The target is a bacterial CdiA-CT RNase A domain-containing protein from Actinomycetota.

Target sequence: MAHKFTLNQQPAQTRKAHMGGGTGGGYSSQSSNLSSNIKDLATKYPLNSEGKFGKPGVGKSTQQVPSKDPLATGKEFFKKLSVGGKTKDLANGKGKITTFPDKSTIVFRPVSTSDGSPAMSVIVKGPSGLDYKIHFVKEVG

Starting binder sequence: MKKLKLNELFGNDDELFDYLKELAKRFYRRLFGEADEDDYLDVFPFLVEKAFEIADEFSEEETFEEYKAELAA

This is the structural model for those sequences.
């Protein structure tokens, strides 16, 4: 019953990504969803017990990632988390948005209006999905 | 007043994204009745793109209500 109703979903099966034969280096090594990208990035930036990057921030559903170079770290996050997604620019250079086939979404804002810090919204679709924001902040020190 | 900026409409962009999620959920529910928890993601990325396009074009006569109507389209 749910199968008939959910026909508005994009093709869930990977037809183009089904590589078939050989691994002669022509195949993409990129992850097909945001959850896998998060696990890959977690080898460098550990996740907390909720599966989120960083420490609790000031705002609702926000985390902070301290960095010596917050903008560079934010760009690294966005680049690595966006693998396998479709990226578009937001108007007037205000940021970028990446969407995935499962509709997971990340939005990167180099200068947030809340505190000027680089910020990223992270939405992972699914039962254990994440929906939070990361602010990249200068290290105390 | 002058042109409205995004943070003057929503407090800040964290609040904007929270608003856009709720708008997407209400819009989807009104059109289709009950829906899966995540079905709002069909509309949410579009609303994000529109919010930044519209917020930079506001004048004093282009009020918050007109902006909300644009997003509901």
């Amino acid at each position: 019953m749910a199968h008939k109703f959910t026909l508005n979903q994009q093709p869930a099966q990977t037809r183009k990504a089904h590589m078939g034969g050989g691994t002669g280096g022509g195949y993409s090594s990129q992850s097909s969803n945001l959850s896998s990208n998060i696990k890959d990035l977690a080898t460098k930036y550990p996740l907390n017990s909720e599966g989120k990057f960083g420490k609790p921030g000031v705002g609702k559903s926000t985390q902070q990632v301290p960095s010596k170079d917050p903008l560079a770290t934010g760009k690294e996050f966005f680049k690595k988390l966006s693998v396998g997604g479709k990226t578009k620019d937001l108007a007037n250079g205000k940021g970028k948005i990446t969407t995935f086939p499962d509709k997971s979404t990340i939005v990167f804002r180099p200068v947030s209006t809340s505190d000027g810090s680089p910020a990223m919204s992270v939405i992972v679709k699914g039962p254990s999905g994440l929906d939070y924001k990361i602010h990249f902040v200068k290290e105390v020190g | 007043m002058k042109k409205l900026k995004l943070n003057e409409l929503f407090g800040n962009d964290d609040e904007l994204f929270d608003y856009l999620k709720e708008l997407a959920k209400r819009f989807y529910r009104r059109l289709f009745g009950e829906a899966d928890e995540d079905d709002y993601l069909d509309v949410f990325p579009f609303l994000v793109e529109k919010a930044f396009e519209i917020a930079d074009e506001f004048s004093e006569e282009e009020t918050f209500e007109e902006y909300k109507a644009e997003l509901a389209a």

All structures and outcomes here were predicted by computation, and none was measured in an experiment.

## Variant 1

D42G with E53L was predicted to be strongly unfavorable relative to the baseline, the best design so far, which was initially the starting binder. On the binder's second helix, D42 had formed a salt bridge with target K103, while E53 only grazed target A91. Glycine removes that charge pairing and tends to destabilize helices, making it the likelier culprit. However, the changes came together, and the variant had no reliable pose to inspect.

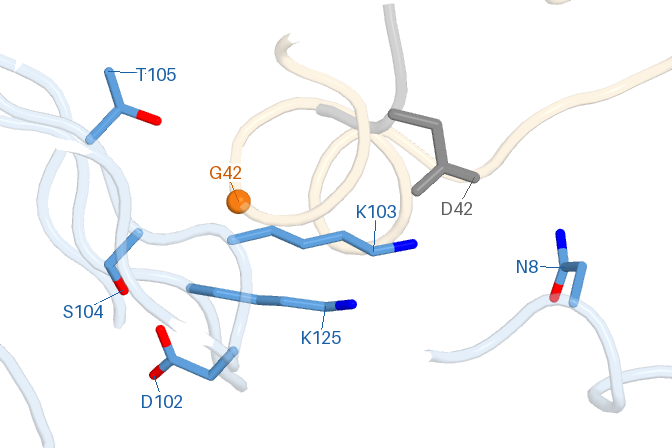
D42G overlaid on the baseline pose near target K103 and K125, with the old side chain gray, the new one orange and target residues blue. Only one of the repeated predictions is pictured each time, with dashes for its possible hydrogen bonds; the text counts only contacts that most of the models share.

## Variant 2

D56E probably made a much worse binder. Binder loop residue D56 had rested against target N92 and hydrogen-bonded to it. Glutamate keeps the charge but reaches one carbon further, which may have spoiled that geometry. With no dependable placement for the variant, this explanation remained tentative.

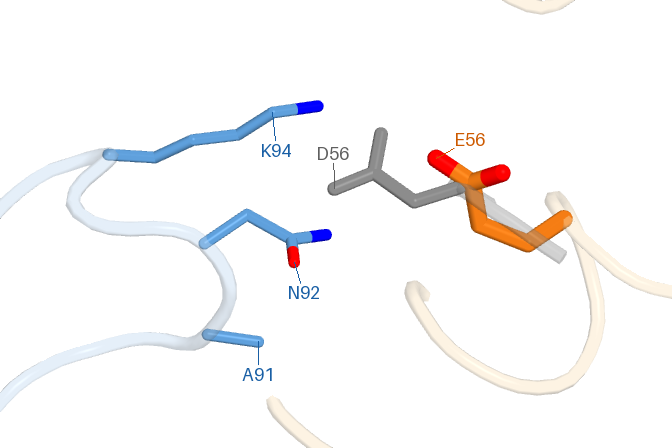
D56E beside target A91, N92 and K94.

## Variant 3

With D18E and K21G, the binder was predicted to associate far less readily than the baseline. On its first helix, D18 had paired with target K133 and K21 with target D131. Glycine relieved K21's likely repulsion from target K133, but sacrificed a salt bridge and helix stability, while glutamate lengthened the neighboring acid. Either change could explain why no convincing complex emerged.

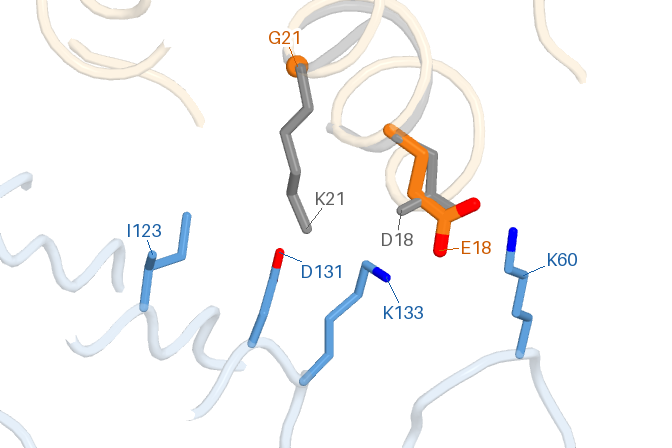
D18E and K21G overlaid on the baseline pose near target D131 and K133.

## Variant 4

Together, A35D, E49L and E53D were computed to be highly unfavorable. Binder loop residue A35 had no consistent contact, and E53 was peripheral. E49, on the second helix, had lain against target K88 and formed a salt bridge that leucine cannot make. That loss was a plausible cause, although the variant's position was too uncertain to check.

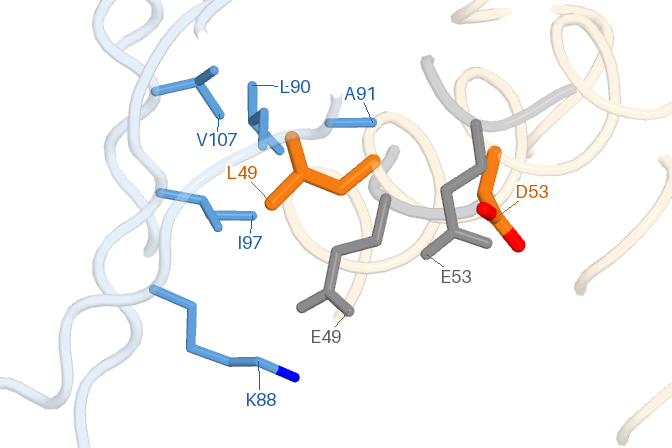
E49L and E53D overlaid on the baseline pose near target K88, L90 and A91.

## Variant 5

K21Y, V48I and E49L probably gave a far weaker binder. The changes at binder positions 21 and 49 removed the charges that paired with target D131 and K88. V48I added bulk where the second helix already met hydrophobic target residues L90, I97 and V107. Lost charge pairing or crowding could have been responsible, and no trustworthy pose distinguished them.

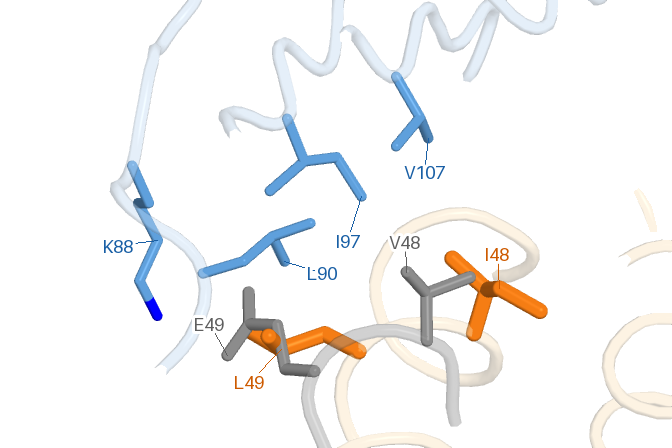
E49L and V48I overlaid on the baseline pose near target K88, L90, I97 and V107.

## Variant 6

The variant carrying D14E, P45M and D56L was expected to bind much less readily. Binder D14, on the first helix, had formed a salt bridge with target R109, touched K133 and hydrogen-bonded to H135, an arrangement a longer acid might not fit. Methionine replaced the compact binder P45 against target T99, and leucine could not keep D56's hydrogen bond to target N92. The resulting pose was unreliable.

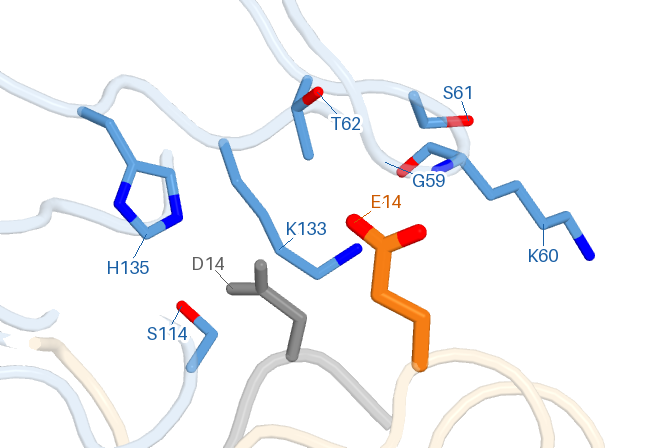
D14E overlaid on the baseline pose near target T62, K133 and H135.

## Variant 7

N12D, Y40W and E57N were predicted to be strongly favorable, and this variant became the baseline. On the binder's second helix, Y40 had only brushed target I123 and D131, whereas the larger W40 settled against I123. Binder F44 also gained contact with target T105, though K21 stopped packing against target D131.

In the binder's loops, D12 kept the contact with target S114, and position 57 stayed clear of the target. Better hydrophobic coverage was an appealing explanation, but extra negative charge near this lysine-rich surface might also have helped.

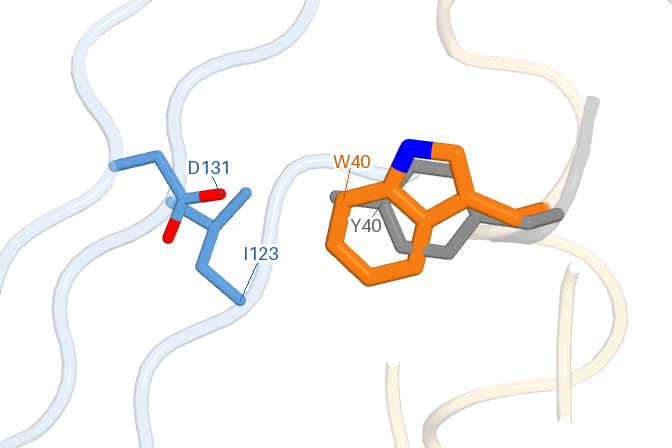
Y40W beside target I123 and D131.

## Variant 8

F52Y with I54N probably made a better binder, and both changes were carried forward. On the second helix, Y52 retained phenylalanine's contacts with target L90 and K94 but lost one with R109. Binder position 54 made no lasting contact before or after, while D12 newly touched target T113. Tyrosine's hydroxyl may suit a partly polar edge, but the contacts did not clearly explain the gain.

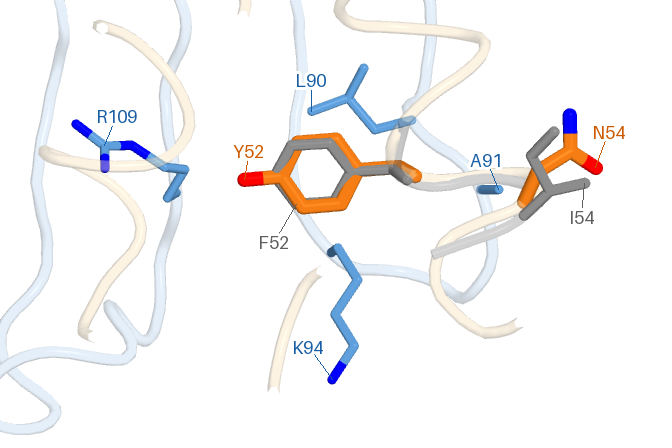
F52Y and I54N with target L90, A91, K94 and R109.

## Variant 9

With D14P and Y52R, association was predicted to be far poorer than for the baseline, and no clear pose emerged. Proline removed the binder acid that engaged target R109 and H135, and may have distorted the first helix. Arginine replaced the ring against target L90 and K94 with a positive charge, which that lysine could repel.

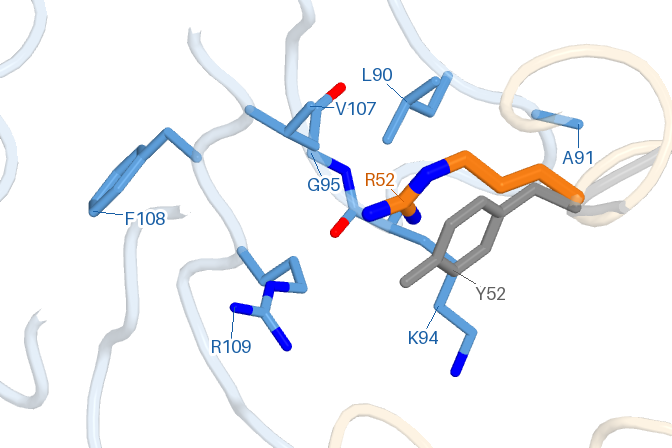
Y52R overlaid on the baseline pose near target L90, K94 and R109.

## Variant 10

F17M, V48A and Y52R were computed to be very unfavorable. Binder F17, on the first helix, had covered target V107, R109 and S121, while V48 met target I97 and V107. Flexible methionine and small alanine probably filled this area less well, and arginine again displaced the ring at position 52. The binder could not be placed with any certainty.

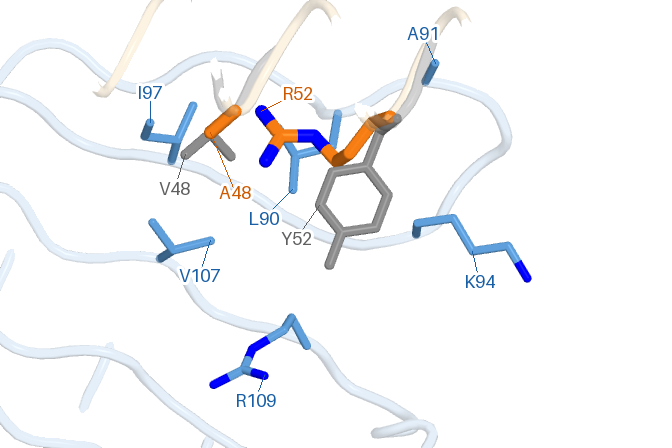
Y52R and V48A overlaid on the baseline pose near target L90, K94, I97 and V107.

## Variant 11

D14S, P45L and E49Y probably produced a much poorer binder. Serine and tyrosine removed the acids that paired with target R109 and K88, and leucine put a larger side chain against target T99. Losing the charge pairs seemed a likely cause, but without a credible pose, crowding could not be excluded.

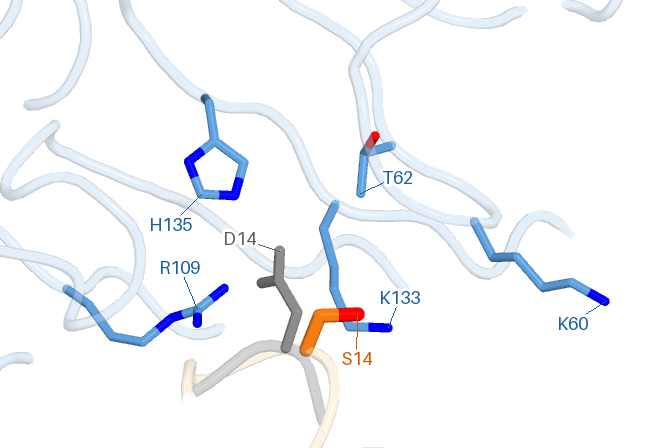
D14S overlaid on the baseline pose near target R109, K133 and H135.

## Variant 12

The D13Y and F44Y variant was expected to associate far less readily. Early in the binder's first helix, D13 had formed a salt bridge with target R109 and hydrogen bonds with T113. A bulky, neutral tyrosine was unlikely to reproduce that network. F44Y added a hydroxyl where the binder's ring lay on target T105 and I123, possibly burying a polar group. No well-defined complex was obtained.

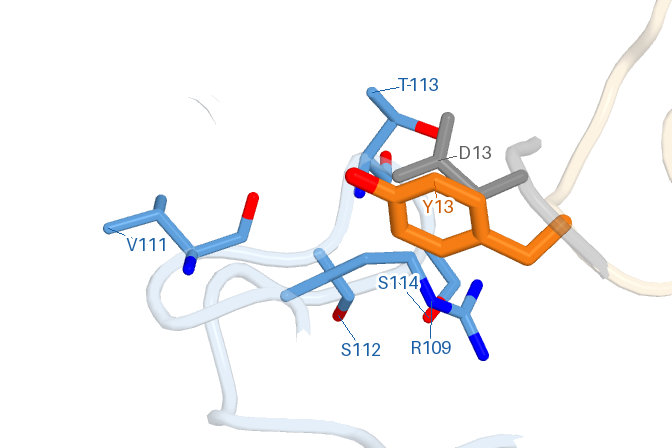
D13Y overlaid on the baseline pose near target R109, S112, T113 and S114.

## Variant 13

D12S, E49I and Y52F were predicted to be unfavorable. Binder S12 kept contact with target S114 but lost T113. I49 traded the salt bridge with target K88 for packing on I97, and F52 regained target R109 while keeping L90 and K94.

Elsewhere, binder D13 lost its backbone hydrogen bond to target T113, D14 its salt bridge with target R109, and F17 its contact with target S121. The added packing apparently did not repay the lost polar interactions.

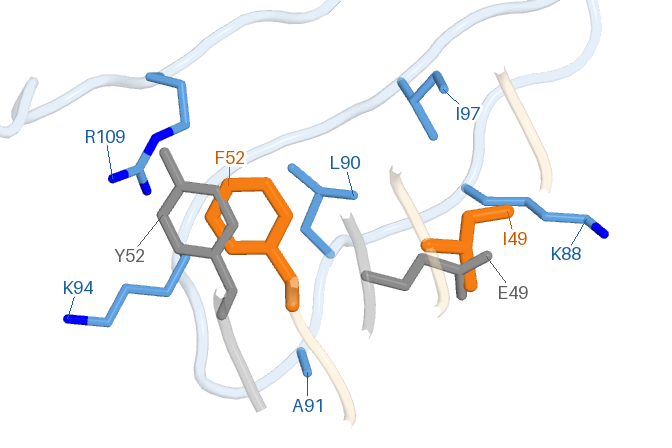
Y52F and E49I near target K88, L90, K94, I97 and R109.

## Variant 14

G11P probably made a better binder, and it joined the baseline. Binder G11 had scarcely reached target T113, whereas P11 hydrogen-bonded to it through the binder's backbone. D13 gained contact with target S112 and a hydrogen bond to the backbone of S114, although D12 lost target T113 and F17 lost target S121. Proline restricts backbone motion, so it may have held this loop in a shape that suited the target's loop.

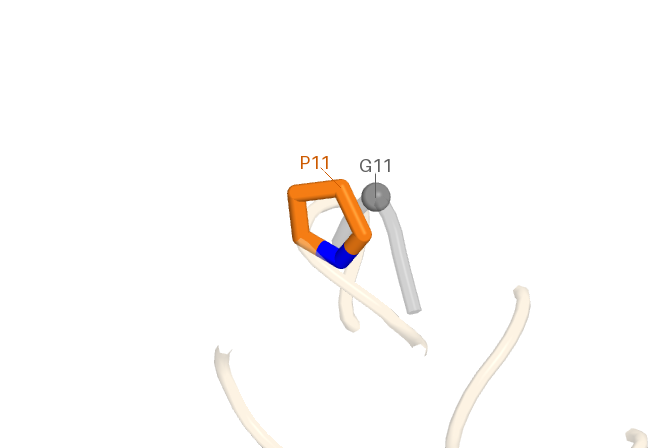
G11P with the old binder overlaid on the new pose, and no target residue near enough to be drawn.

## Variant 15

With F17Y, L31Y and V48T, the binder was predicted to associate less readily. Y17 preserved the contacts with target V107 and R109, and binder position 31, on the first helix, stayed outside the interface. T48 kept target I97 but lost L90 and V107. Threonine is about valine's size, so its polarity may have suited this hydrophobic patch poorly, though the tyrosines could also have contributed.

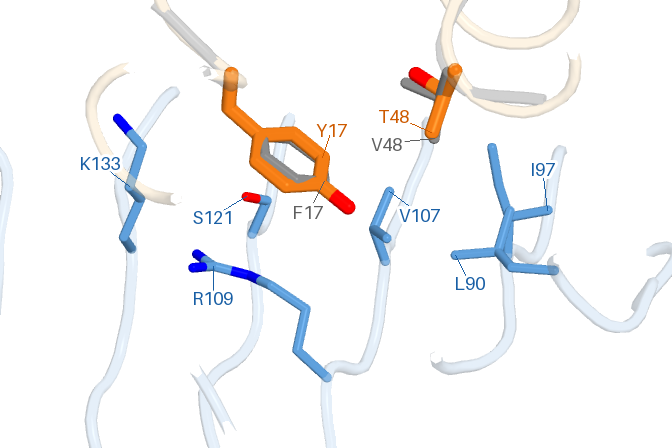
F17Y and V48T near target L90, I97, V107 and R109.

## Variant 16

L41Q had essentially no predicted effect and was not kept. On the second helix, glutamine preserved leucine's contacts with target I123 and K125 and added a hydrogen bond to the K125 backbone. Binder D14, F17 and P45 gained contacts with target S114, S121 and T105, respectively, while F44 lost target T105. These gains may simply have offset the loss of a hydrophobic side chain.

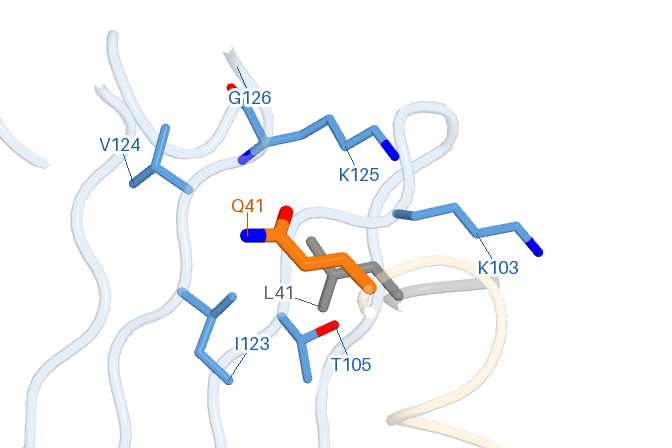
L41Q beside target T105, I123 and K125.

## Variant 17

D12I, E34W and L41W probably made a far worse binder, and its placement was uncertain. Isoleucine replaced the binder's acid beside target S114, and W34 added a large hydrophobic group to a loop with no regular target contact. Position 41 had accommodated both leucine and glutamine, but tryptophan may have been too bulky against target I123 and K125.

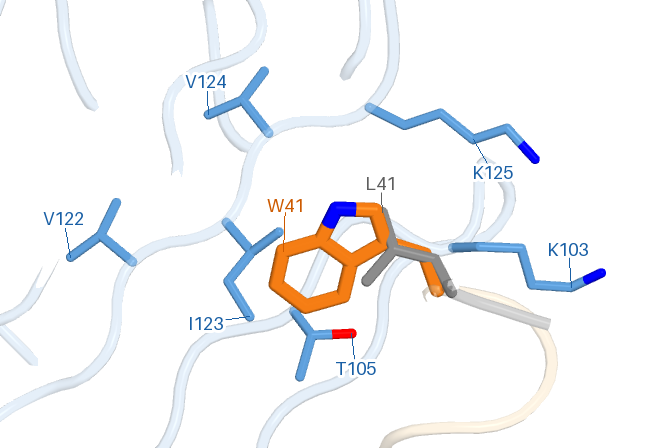
L41W overlaid on the baseline pose near target K103, I123 and K125.

## The resulting design

The best design was variant 14, which carried G11P, N12D, Y40W, F52Y, I54N and E57N. It had a confidently modelled interface and was predicted to bind far better than the starting design.

Final binder sequence: MKKLKLNELFPDDDELFDYLKELAKRFYRRLFGEADEDDWLDVFPFLVEKAYENADNFSEEETFEEYKAELAA

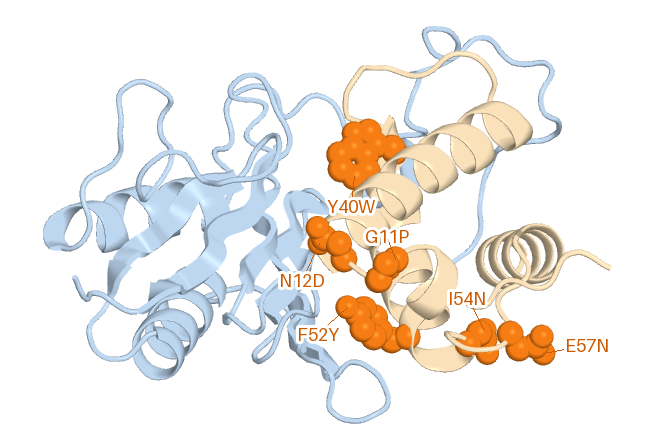
The final complex, with the target pale blue, the binder pale orange and side chains that differ from the start as orange spheres.

## What the target wants

The predictions favored a hydrophobic center on the target's strands. Binder F17 and V48 covered target V107, with V48 also reaching L90 and I97, while W40, L41 and F44 gathered around target I123. Compact P45 sat against target T99, and aromatic Y52 against L90 and K94. Position 41 tolerated a polar side chain of similar size.

Around that center, the predictions favored complementary charges. Binder D13 and D14 paired with target R109, D18 with K133, E49 with K88, and D42 with K125 (K103 at the start). Binder K21 paired with target D131. P11, D12 and D13 fitted the target's S112–S114 loop, with proline at position 11 supported by a single-change variant.

Variants fared worse when they removed or lengthened the contacting acids, put arginine at position 52, altered V48, or placed tryptophan at position 41. Most combined several changes, so these cautions are provisional. D56E was unfavorable on its own, which argues for keeping aspartate there, even though its contact with target N92 was absent from the final model.